The target was a DUF4166 domain-containing protein from Gammaproteobacteria.

Target sequence: MGNIISRKMGASYDRLSPVIRGVHSGKKVIEGVIRVERGGLLADVICTLFRFPKQNHNCSLRVECHHSSDSILWVRNFDGLILRSHFFSSGNLLCEQMGLLRMYFYPVENDGVLEYRFLKTKFFGIPLPKIFSPKIYAREYEVDGVYCFSVKVSMFAVGKVIAYGGSMDVLTT

Starting nanobody, numbered sequentially along the chain: EVQLVESGGGLVQAGGSLRLSCVASGITLKNSYVAWYRQPPGNERDWVATIQGSDIDYADSVKGRFTVSRDNAKNTLYLQMNSLEPEDTATYYCWDFYVNIWGQGTLVTVSS

Structure prediction before any mutation:
Amino acid sequence: MGNIISRKMGASYDRLSPVIRGVHSGKKVIEGVIRVERGGLLADVICTLFRFPKQNHNCSLRVECHHSSDSILWVRNFDGLILRSHFFSSGNLLCEQMGLLRMYFYPVENDGVLEYRFLKTKFFGIPLPKIFSPKIYAREYEVDGVYCFSVKVSMFAVGKVIAYGGSMDVLTT
Amino acid sequence: EVQLVESGGGLVQAGGSLRLSCVASGITLKNSYVAWYRQPPGNERDWVATIQGSDIDYADSVKGRFTVSRDNAKNTLYLQMNSLEPEDTATYYCWDFYVNIWGQGTLVTVSS
């Protein structure tokens, strides 16, 4: 069974925790209560402009995942705020389109953890210079059989923009 | 109202070529994120290609054989399909990500 994540990772995909591999096949629903933390005042403005989730230590998150061999569609519901992401291949890279942002990643395995190595961002089709580009650290991991994830976004001169993550239940549709 | 209408499907022999069109109304394709998908008989929809601005990306299974182009004056998206194989038999759809609207599809049958 192929999926876009396994195709990009090759043999290293099999070293991921089985819980993580299970999320990336077929149709899945992931849900839980997570922590969302925005940064300071500049970060708050940026998050509001890009319609990112508000500060919320008990944010209800439901993700509808539609995985296929060459694409993923995720519909994330952060306590009523809907963010849709379309993942696809660009060469050996994994690309995520979310709103007007296109983010480029390289997925890697590190001690059973799935890390999304951030490379670059385009905004409305225009490449962002490094100093205006976000730095994104995103990972998926397992703790005692439970699926967990963490996303941290920062920018030069702003510092932390937003961080969110937690443990979630993986449901099969 | 946003509407996407695909056309150009038909029966073609393996090794042949076909060009599909997707005409949009109610949105401007130049400013959108648009994709071609296909649904083989009895299967789920599979991603074929995306276009946003001048950026075009293809699924590995069609890379080198299919070409996406856009005519901004006609607000029309094209899919040029060359070196067709029986496995390319499917209903082909265009899809706009921002408004989440699908066309009705156009059937392509590739015979051996």
């Amino acid at each position: 069974m192929g999926n876009i994540i396994s195709r990009k990772m090759g043999a290293s995909y099999d070293r991921l925790s089985p819980v993580i591999r299970g999320v990336h096949s077929g149709k899945k629903v992931i849900e839980g209560v997570i922590r969302v933390e925005r940064g300071g005042l500049l970060a708050d403005v940026i998050c509001t402009l890009f319609r990112f989730p508000k500060q919320n230590h008990n944010c209800s998150l439901r993700v509808e995942c539609h995985h296929s061999s060459d694409s993923i569609l995720w519909v994330r519901n952060f306590d009523g705020l809907i963010l849709r992401s379309h993942f696809f291949s660009s060469g050996n890279l994994l690309c995520e389109q979310m709103g007007l942002l296109r983010m480029y990643f390289y997925p890697v395995e590190n001690d059973g953890v799935l890390e999304y190595r951030f490379l670059k961002t385009k905004f409305f089709g225009i490449p962002l210079p490094k100093i205006f580009s976000p730095k994104i650290y995103a990972r998926e991991y397992e703790v005692d059989g439970v699926y967990c994830f963490s996303v941290k976004v920062s920018m030069f001169a702003v510092g932390k923009v937003i961080a969110y993550g937690g443990s979630m239940d993986v449901l099969t549709t | 109202e946003v509407q996407l209408v695909e056309s150009g499907g038909g029966l073609v022999q393996a090794g042949g070529s076909l060009r599909l069109s997707c005409v949009a109304s109610g949105i401007t394709l130049k400013n959108s994120y648009v994709a071609w998908y296909r649904q083989p008989p009895g299967n789920e929809r599979d991603w074929v290609a995306t276009i946003q601005g001048s950026d075009i990306d293809y699924a590995d299974s069609v890379k080198g054989r299919f070409t996406v182009s856009r005519d901004n004056a006609k607000n029309t998206l094209y899919l040029q399909m060359n070196s067709l194989e029986p496995e390319d038999t499917a209903t082909y759809y265009c899809w706009d990500f921002y408004v989440n609207i699908w066309g009705q599809g156009t059937l392509v049958t590739v015979s051996s």

Every structure and outcome here is a computer prediction, not a laboratory measurement.

## Design 1: Y33F and Y98F

The model indicated that Y33F in CDR1 and Y98F in CDR3 together strengthened the interface. Each mutation removed a hydroxyl and kept the ring. Binder position 33 gave up its hydrogen bond to target H86, but still packed against H86, F88 and Q97 and now reached R102. Position 98 lost hydrogen bonds to target Q97 and the G99 backbone, and shifted from packing on G99 and L100 to L100 and F124.

Burying a hydroxyl costs it its bonds to water, so these sites may have preferred plain nonpolar rings, although neither mutation could take sole credit. This design became the current lead.

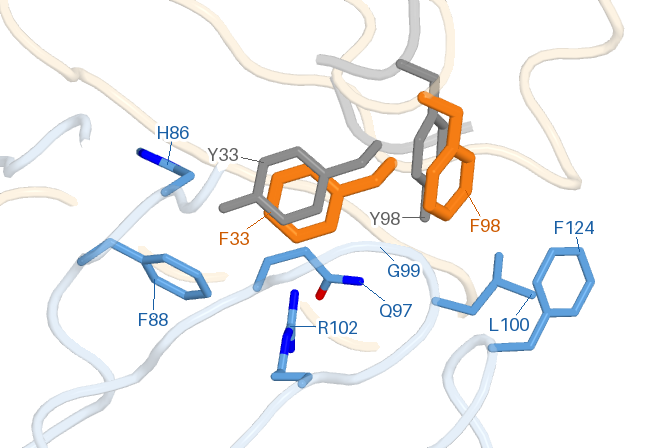
Y33F and Y98F near target H86, F88, Q97, L100 and F124, with old side chains gray, new ones orange and target residues blue. Here and below, any dashes link polar atoms that lie close in one sampled model; only those that persist from model to model count as bonds in the text.

## Design 2: N31D

Carrying N31D in CDR1, the binder was predicted to bind less well than the current lead. Both side chains only grazed target F124, so local contacts did not explain the decline. Elsewhere, binder Y37 lost its packing on target L73 and H86, and binder D46 lost a hydrogen bond to target S71. The mutation was dropped.

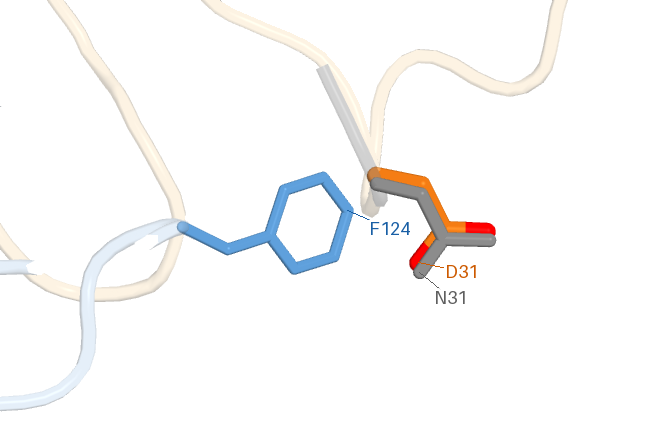
N31D beside target F124.

## Design 3: W95S and F97I

In the prediction, the CDR3 pair W95S and F97I was a major downgrade to binding. Binder W95 had rested on target H86, while binder F97 had packed against R84, H86, Q97 and G99 and hydrogen-bonded to R84 through its backbone. The variant could not be placed reliably. Removing both aromatic rings may have left too little contact surface, and the lead stood.

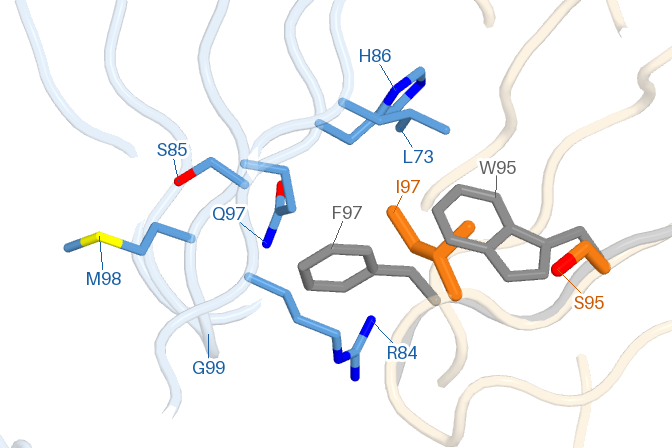
W95S and F97I overlaid on the lead's pose, near target R84, H86 and Q97.

## Design 4: F33Y and T50H

Given F33Y and the CDR2 mutation T50H, the model expected greatly diminished binding. Binder Y33 regained its hydrogen bond to target H86 but stopped packing on F88 and R102. Binder H50, replacing a threonine that had made little contact, packed on F88 and hydrogen-bonded to R102. The two may have competed for that patch, and their new hydrogen bonds did not compensate. Neither mutation was kept.

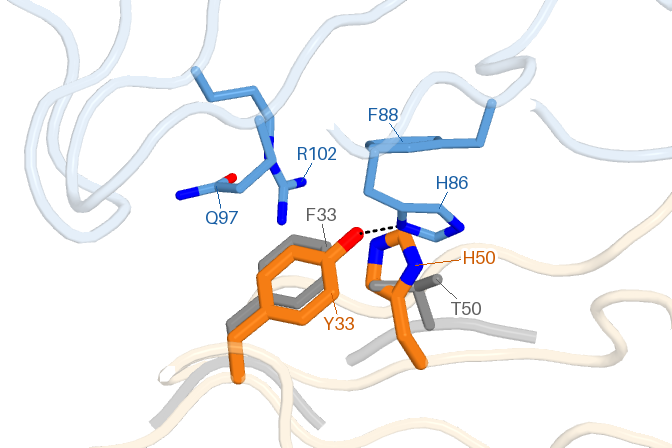
F33Y and T50H with target H86, F88, Q97 and R102.

## Design 5: F97S and N100D

When F97S and N100D went into CDR3, predicted affinity rose. Binder S97 gave up the ring's broad packing but hydrogen-bonded to target Q97 and the G99 backbone. Binder N100 had merely packed against target R84, whereas the negatively charged D100 formed a salt bridge with it.

Nearby contacts shifted too: binder T50 gained target F88, and binder W102 gained target H86 as F33 and Y37 stopped packing on it. A smaller side chain, a complementary charge or both may have helped. This became the current lead.

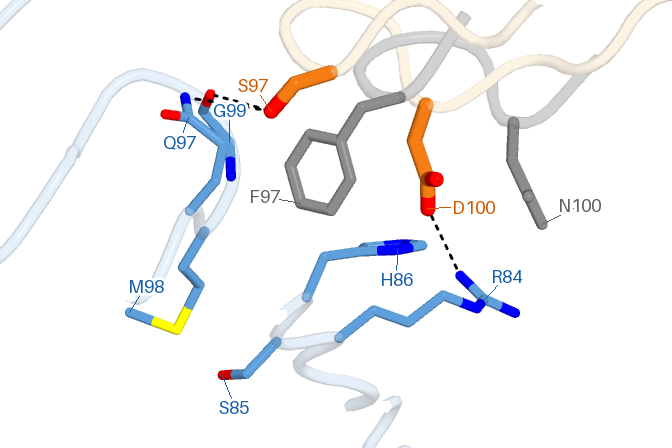
F97S and N100D near target R84, Q97 and G99.

## Design 6: F33Y

Introduced alone, F33Y was a severe setback for predicted binding. Binder F33 had packed against target F88, Q97 and R102, but the tyrosine variant had no dependable pose. Since only a hydroxyl had been added, the site seemed to accommodate that extra polar group poorly. The lead kept F33.

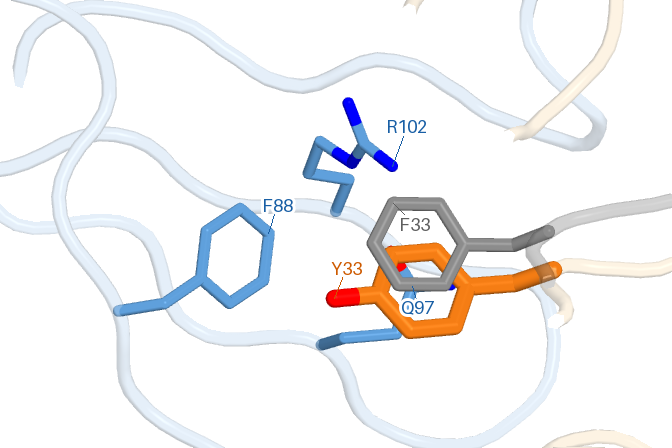
F33Y with target F88, Q97 and R102.

## Design 7: F98N

According to the model, F98N weakened the interface. Binder F98 had touched both target L100 and F124, while the shorter, polar asparagine reached only L100. Binder S97 also lost its hydrogen bond to target Q97. An amide was probably a poor substitute for a ring between two hydrophobic side chains, and F98 stayed.

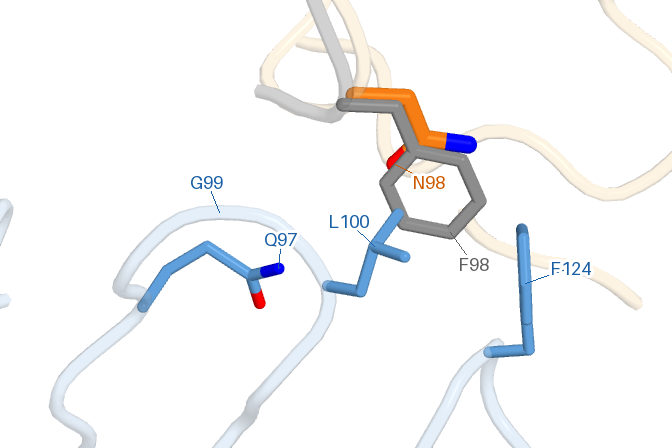
F98N near target L100 and F124.

## Design 8: F33M and D100P

With F33M and D100P, the binder was badly impaired in predicted binding relative to the current lead. No trustworthy pose emerged. Methionine replaced the flat ring that had lain against target F88, Q97 and R102 with a flexible chain. Proline removed the charge that had paired with target R84 and would also constrain the CDR3 backbone. Either could have been responsible, and both were discarded.

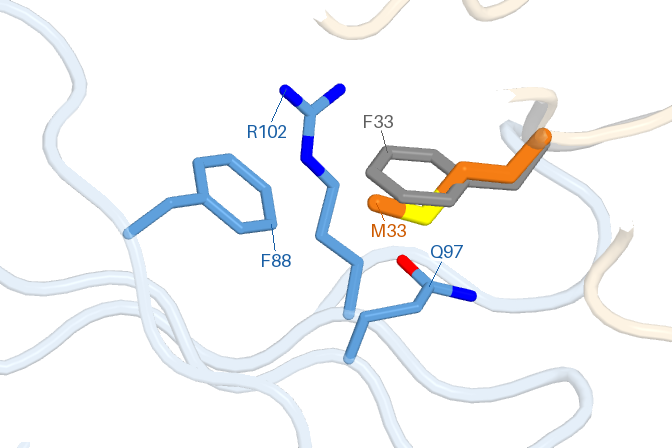
F33M overlaid on the lead's pose, near target F88, Q97 and R102.

## Design 9: D57Y and S97N

D57Y in CDR2 and S97N amounted to a steep downgrade in modelled binding. Binder D57 had hydrogen-bonded to target S90, and binder S97 to target Q97 and the G99 backbone. The model could not settle on a placement for the variant. Both replacements were larger and may have crowded these close polar contacts. The lead was unchanged.

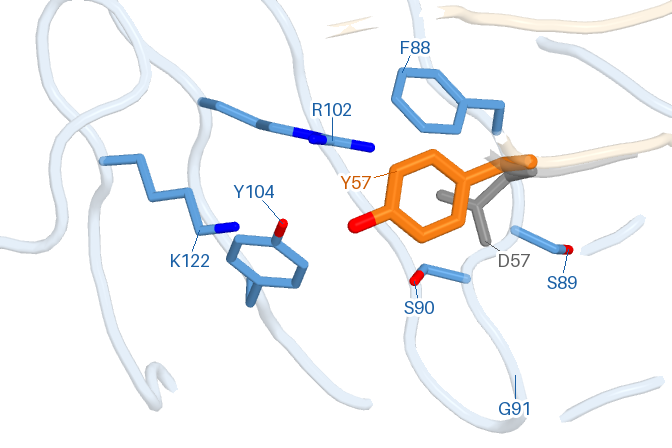
D57Y overlaid on the lead's pose, near target F88, S90 and R102.

## Design 10: D57I

With D57I alone, the model expected much poorer binding. Isoleucine packed on target F88 but lost the aspartate's hydrogen bond and packing with target S90. Farther away, binder W47 lost contact with target S89, and binder F98 with target F124. This suggested that the polar link to S90 helped seat the binder in a way that hydrophobic contact could not. D57 was retained.

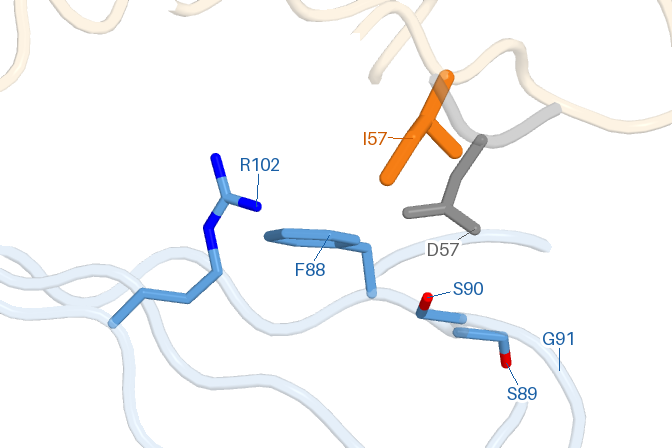
D57I near target F88 and S90.

## Design 11: N31K and W95Y

Putting N31K and W95Y into the binder made predicted affinity fall sharply. Binder K31, like the asparagine, hardly reached target F124. Binder Y95 kept the tryptophan's packing on target H86 and added a hydrogen bond to it, while binder D55 lost its salt bridge to target R102. The local contacts offered no clear explanation for so large a drop, and the pair was set aside.

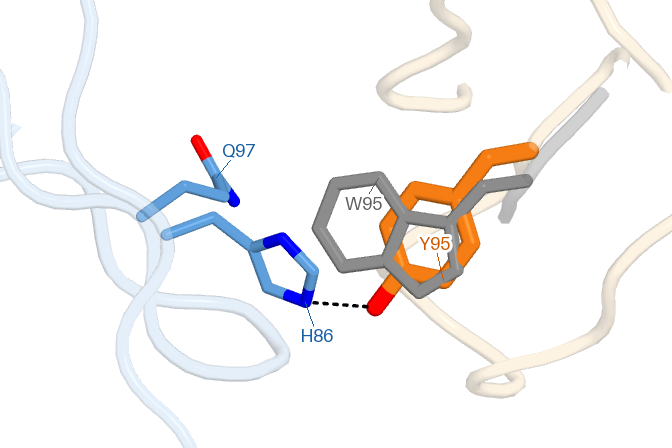
W95Y with target H86 and Q97.

## Design 12: F98W and D100S

For this binder, F98W with D100S was a large setback in computed binding. Binder W98 packed on the same target residues as the phenylalanine, L100 and F124. Binder S100 lost the salt bridge and scarcely touched target R84. The missing charge pair was the visible cost, though the bulkier ring may also have contributed. Neither mutation was carried forward.

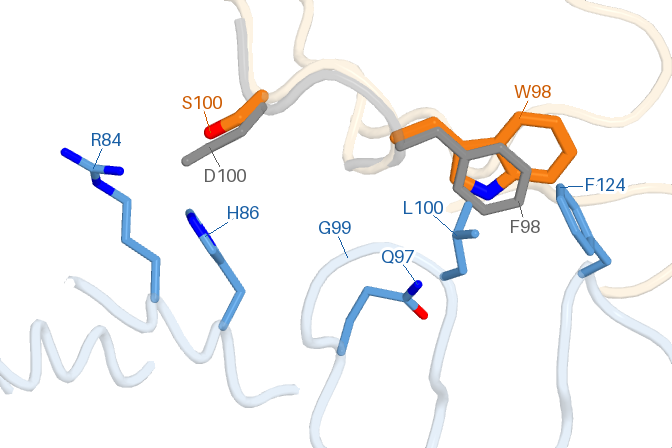
F98W and D100S near target R84, L100 and F124.

## Design 13: D55I and S97L

The model judged that D55I in CDR2 and S97L greatly weakened the interface. Binder D55 had formed salt bridges with target R102 and K122, and binder S97 had hydrogen-bonded to target Q97 and G99. The variant's position was uncertain, but neither hydrocarbon side chain could have made those bonds. The current lead remained.

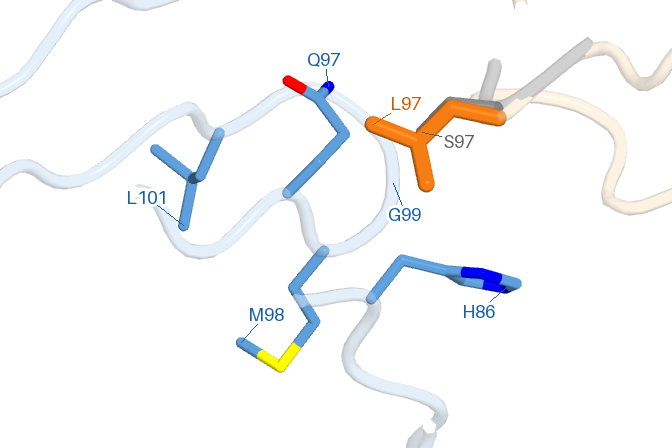
S97L overlaid on the lead's pose, near target H86, Q97 and G99.

## Design 14: F33Y and S97F

Carrying F33Y and S97F, which restored two starting residues, the binder was predicted to bind far more weakly. Binder Y33 hydrogen-bonded to target H86 but lost R102. Binder F97 traded the serine's hydrogen bonds for packing on target R84, H86 and Q97. In the framework, binder E44 and R45 lost hydrogen bonds to target H66 and S68, hinting that the added bulk had shifted the binder. Both reversions were dropped.

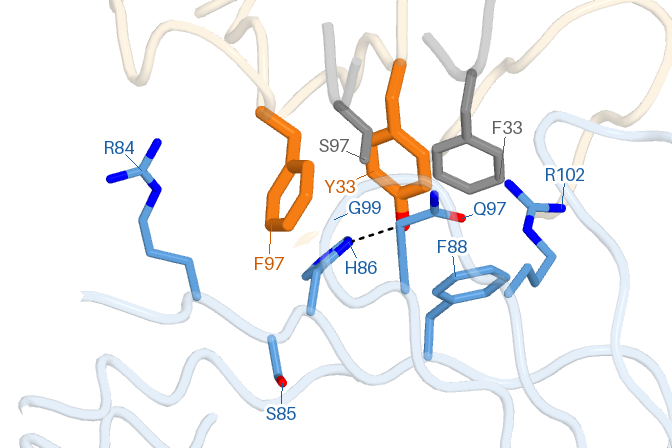
F33Y and S97F near target R84, H86, F88, Q97 and R102.

## Design 15: S97G

S97G was an upgrade to predicted binding. Glycine lost the serine's hydrogen bonds and only brushed target Q97 and G99. Elsewhere, binder Q52 gained a hydrogen bond to the target G125 backbone, and binder E44 and D46 gained packing on target H66 and S69, respectively. Some contacts were lost, including the salt bridge from binder D55 to target R102.

Extra room or backbone freedom at position 97 may have let the rest of the binder settle better. This became the current lead.

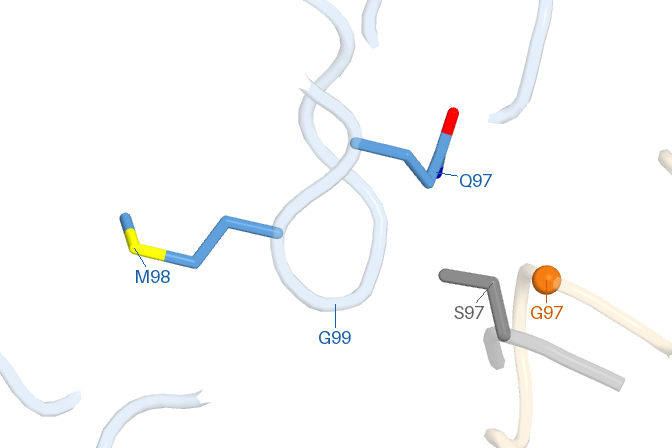
S97G beside target Q97, M98 and G99.

## Design 16: F33T and D55N

Given F33T and D55N, the model expected markedly diminished binding and found no convincing pose. Threonine removed the binder's ring from target F88, Q97 and R102, while asparagine removed the charge that had paired with target K122. Their effects could not be separated, and neither was kept.

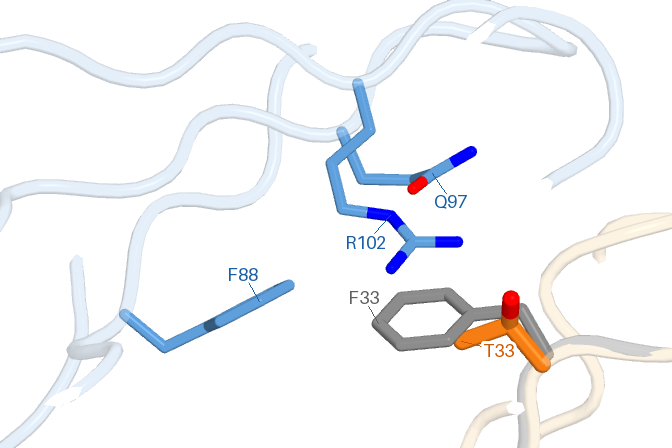
F33T overlaid on the lead's pose, near target F88, Q97 and R102.

## The final design

Design 15 was the best overall, differing from the start by Y33F, F97G, Y98F and N100D. Its interface was modelled with confidence, and its predicted binding was far better than the starting nanobody's.

Final sequence: EVQLVESGGGLVQAGGSLRLSCVASGITLKNSFVAWYRQPPGNERDWVATIQGSDIDYADSVKGRFTVSRDNAKNTLYLQMNSLEPEDTATYYCWDGFVDIWGQGTLVTVSS

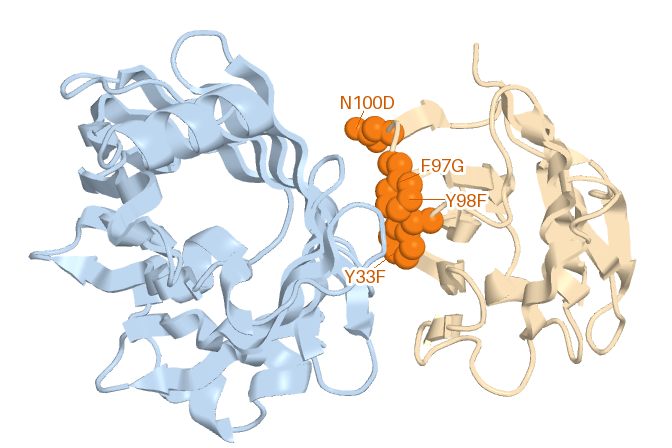
The final complex, with the target pale blue, the binder pale orange and side chains that differ from the start as orange spheres.

The predictions favored aromatic side chains at the binder's main packing sites: F33 against target F88, Q97 and R102, W95 against H86, F88 and Q97, and F98 against L100 and F124. Position 97 did best with no side chain at all.

Around these, they favored aspartates: binder D55 paired with target K122, D57 hydrogen-bonded to S90, and D100 bonded to H86 in the final model, having earlier paired with R84. Only D57 was tested alone. Binder Q52 reached target R102 and G125, and framework residues 44 to 47, never mutated, held target H66 and the S68 to S71 loop.

The clearest things to avoid were a hydroxyl on the ring at 33, a small polar residue at 98, a hydrophobic replacement at 57 and aspartate at 31. Larger side chains at 97 and replacements for W95, D55 or D100 also fared poorly in the predictions, though only in combination with other mutations.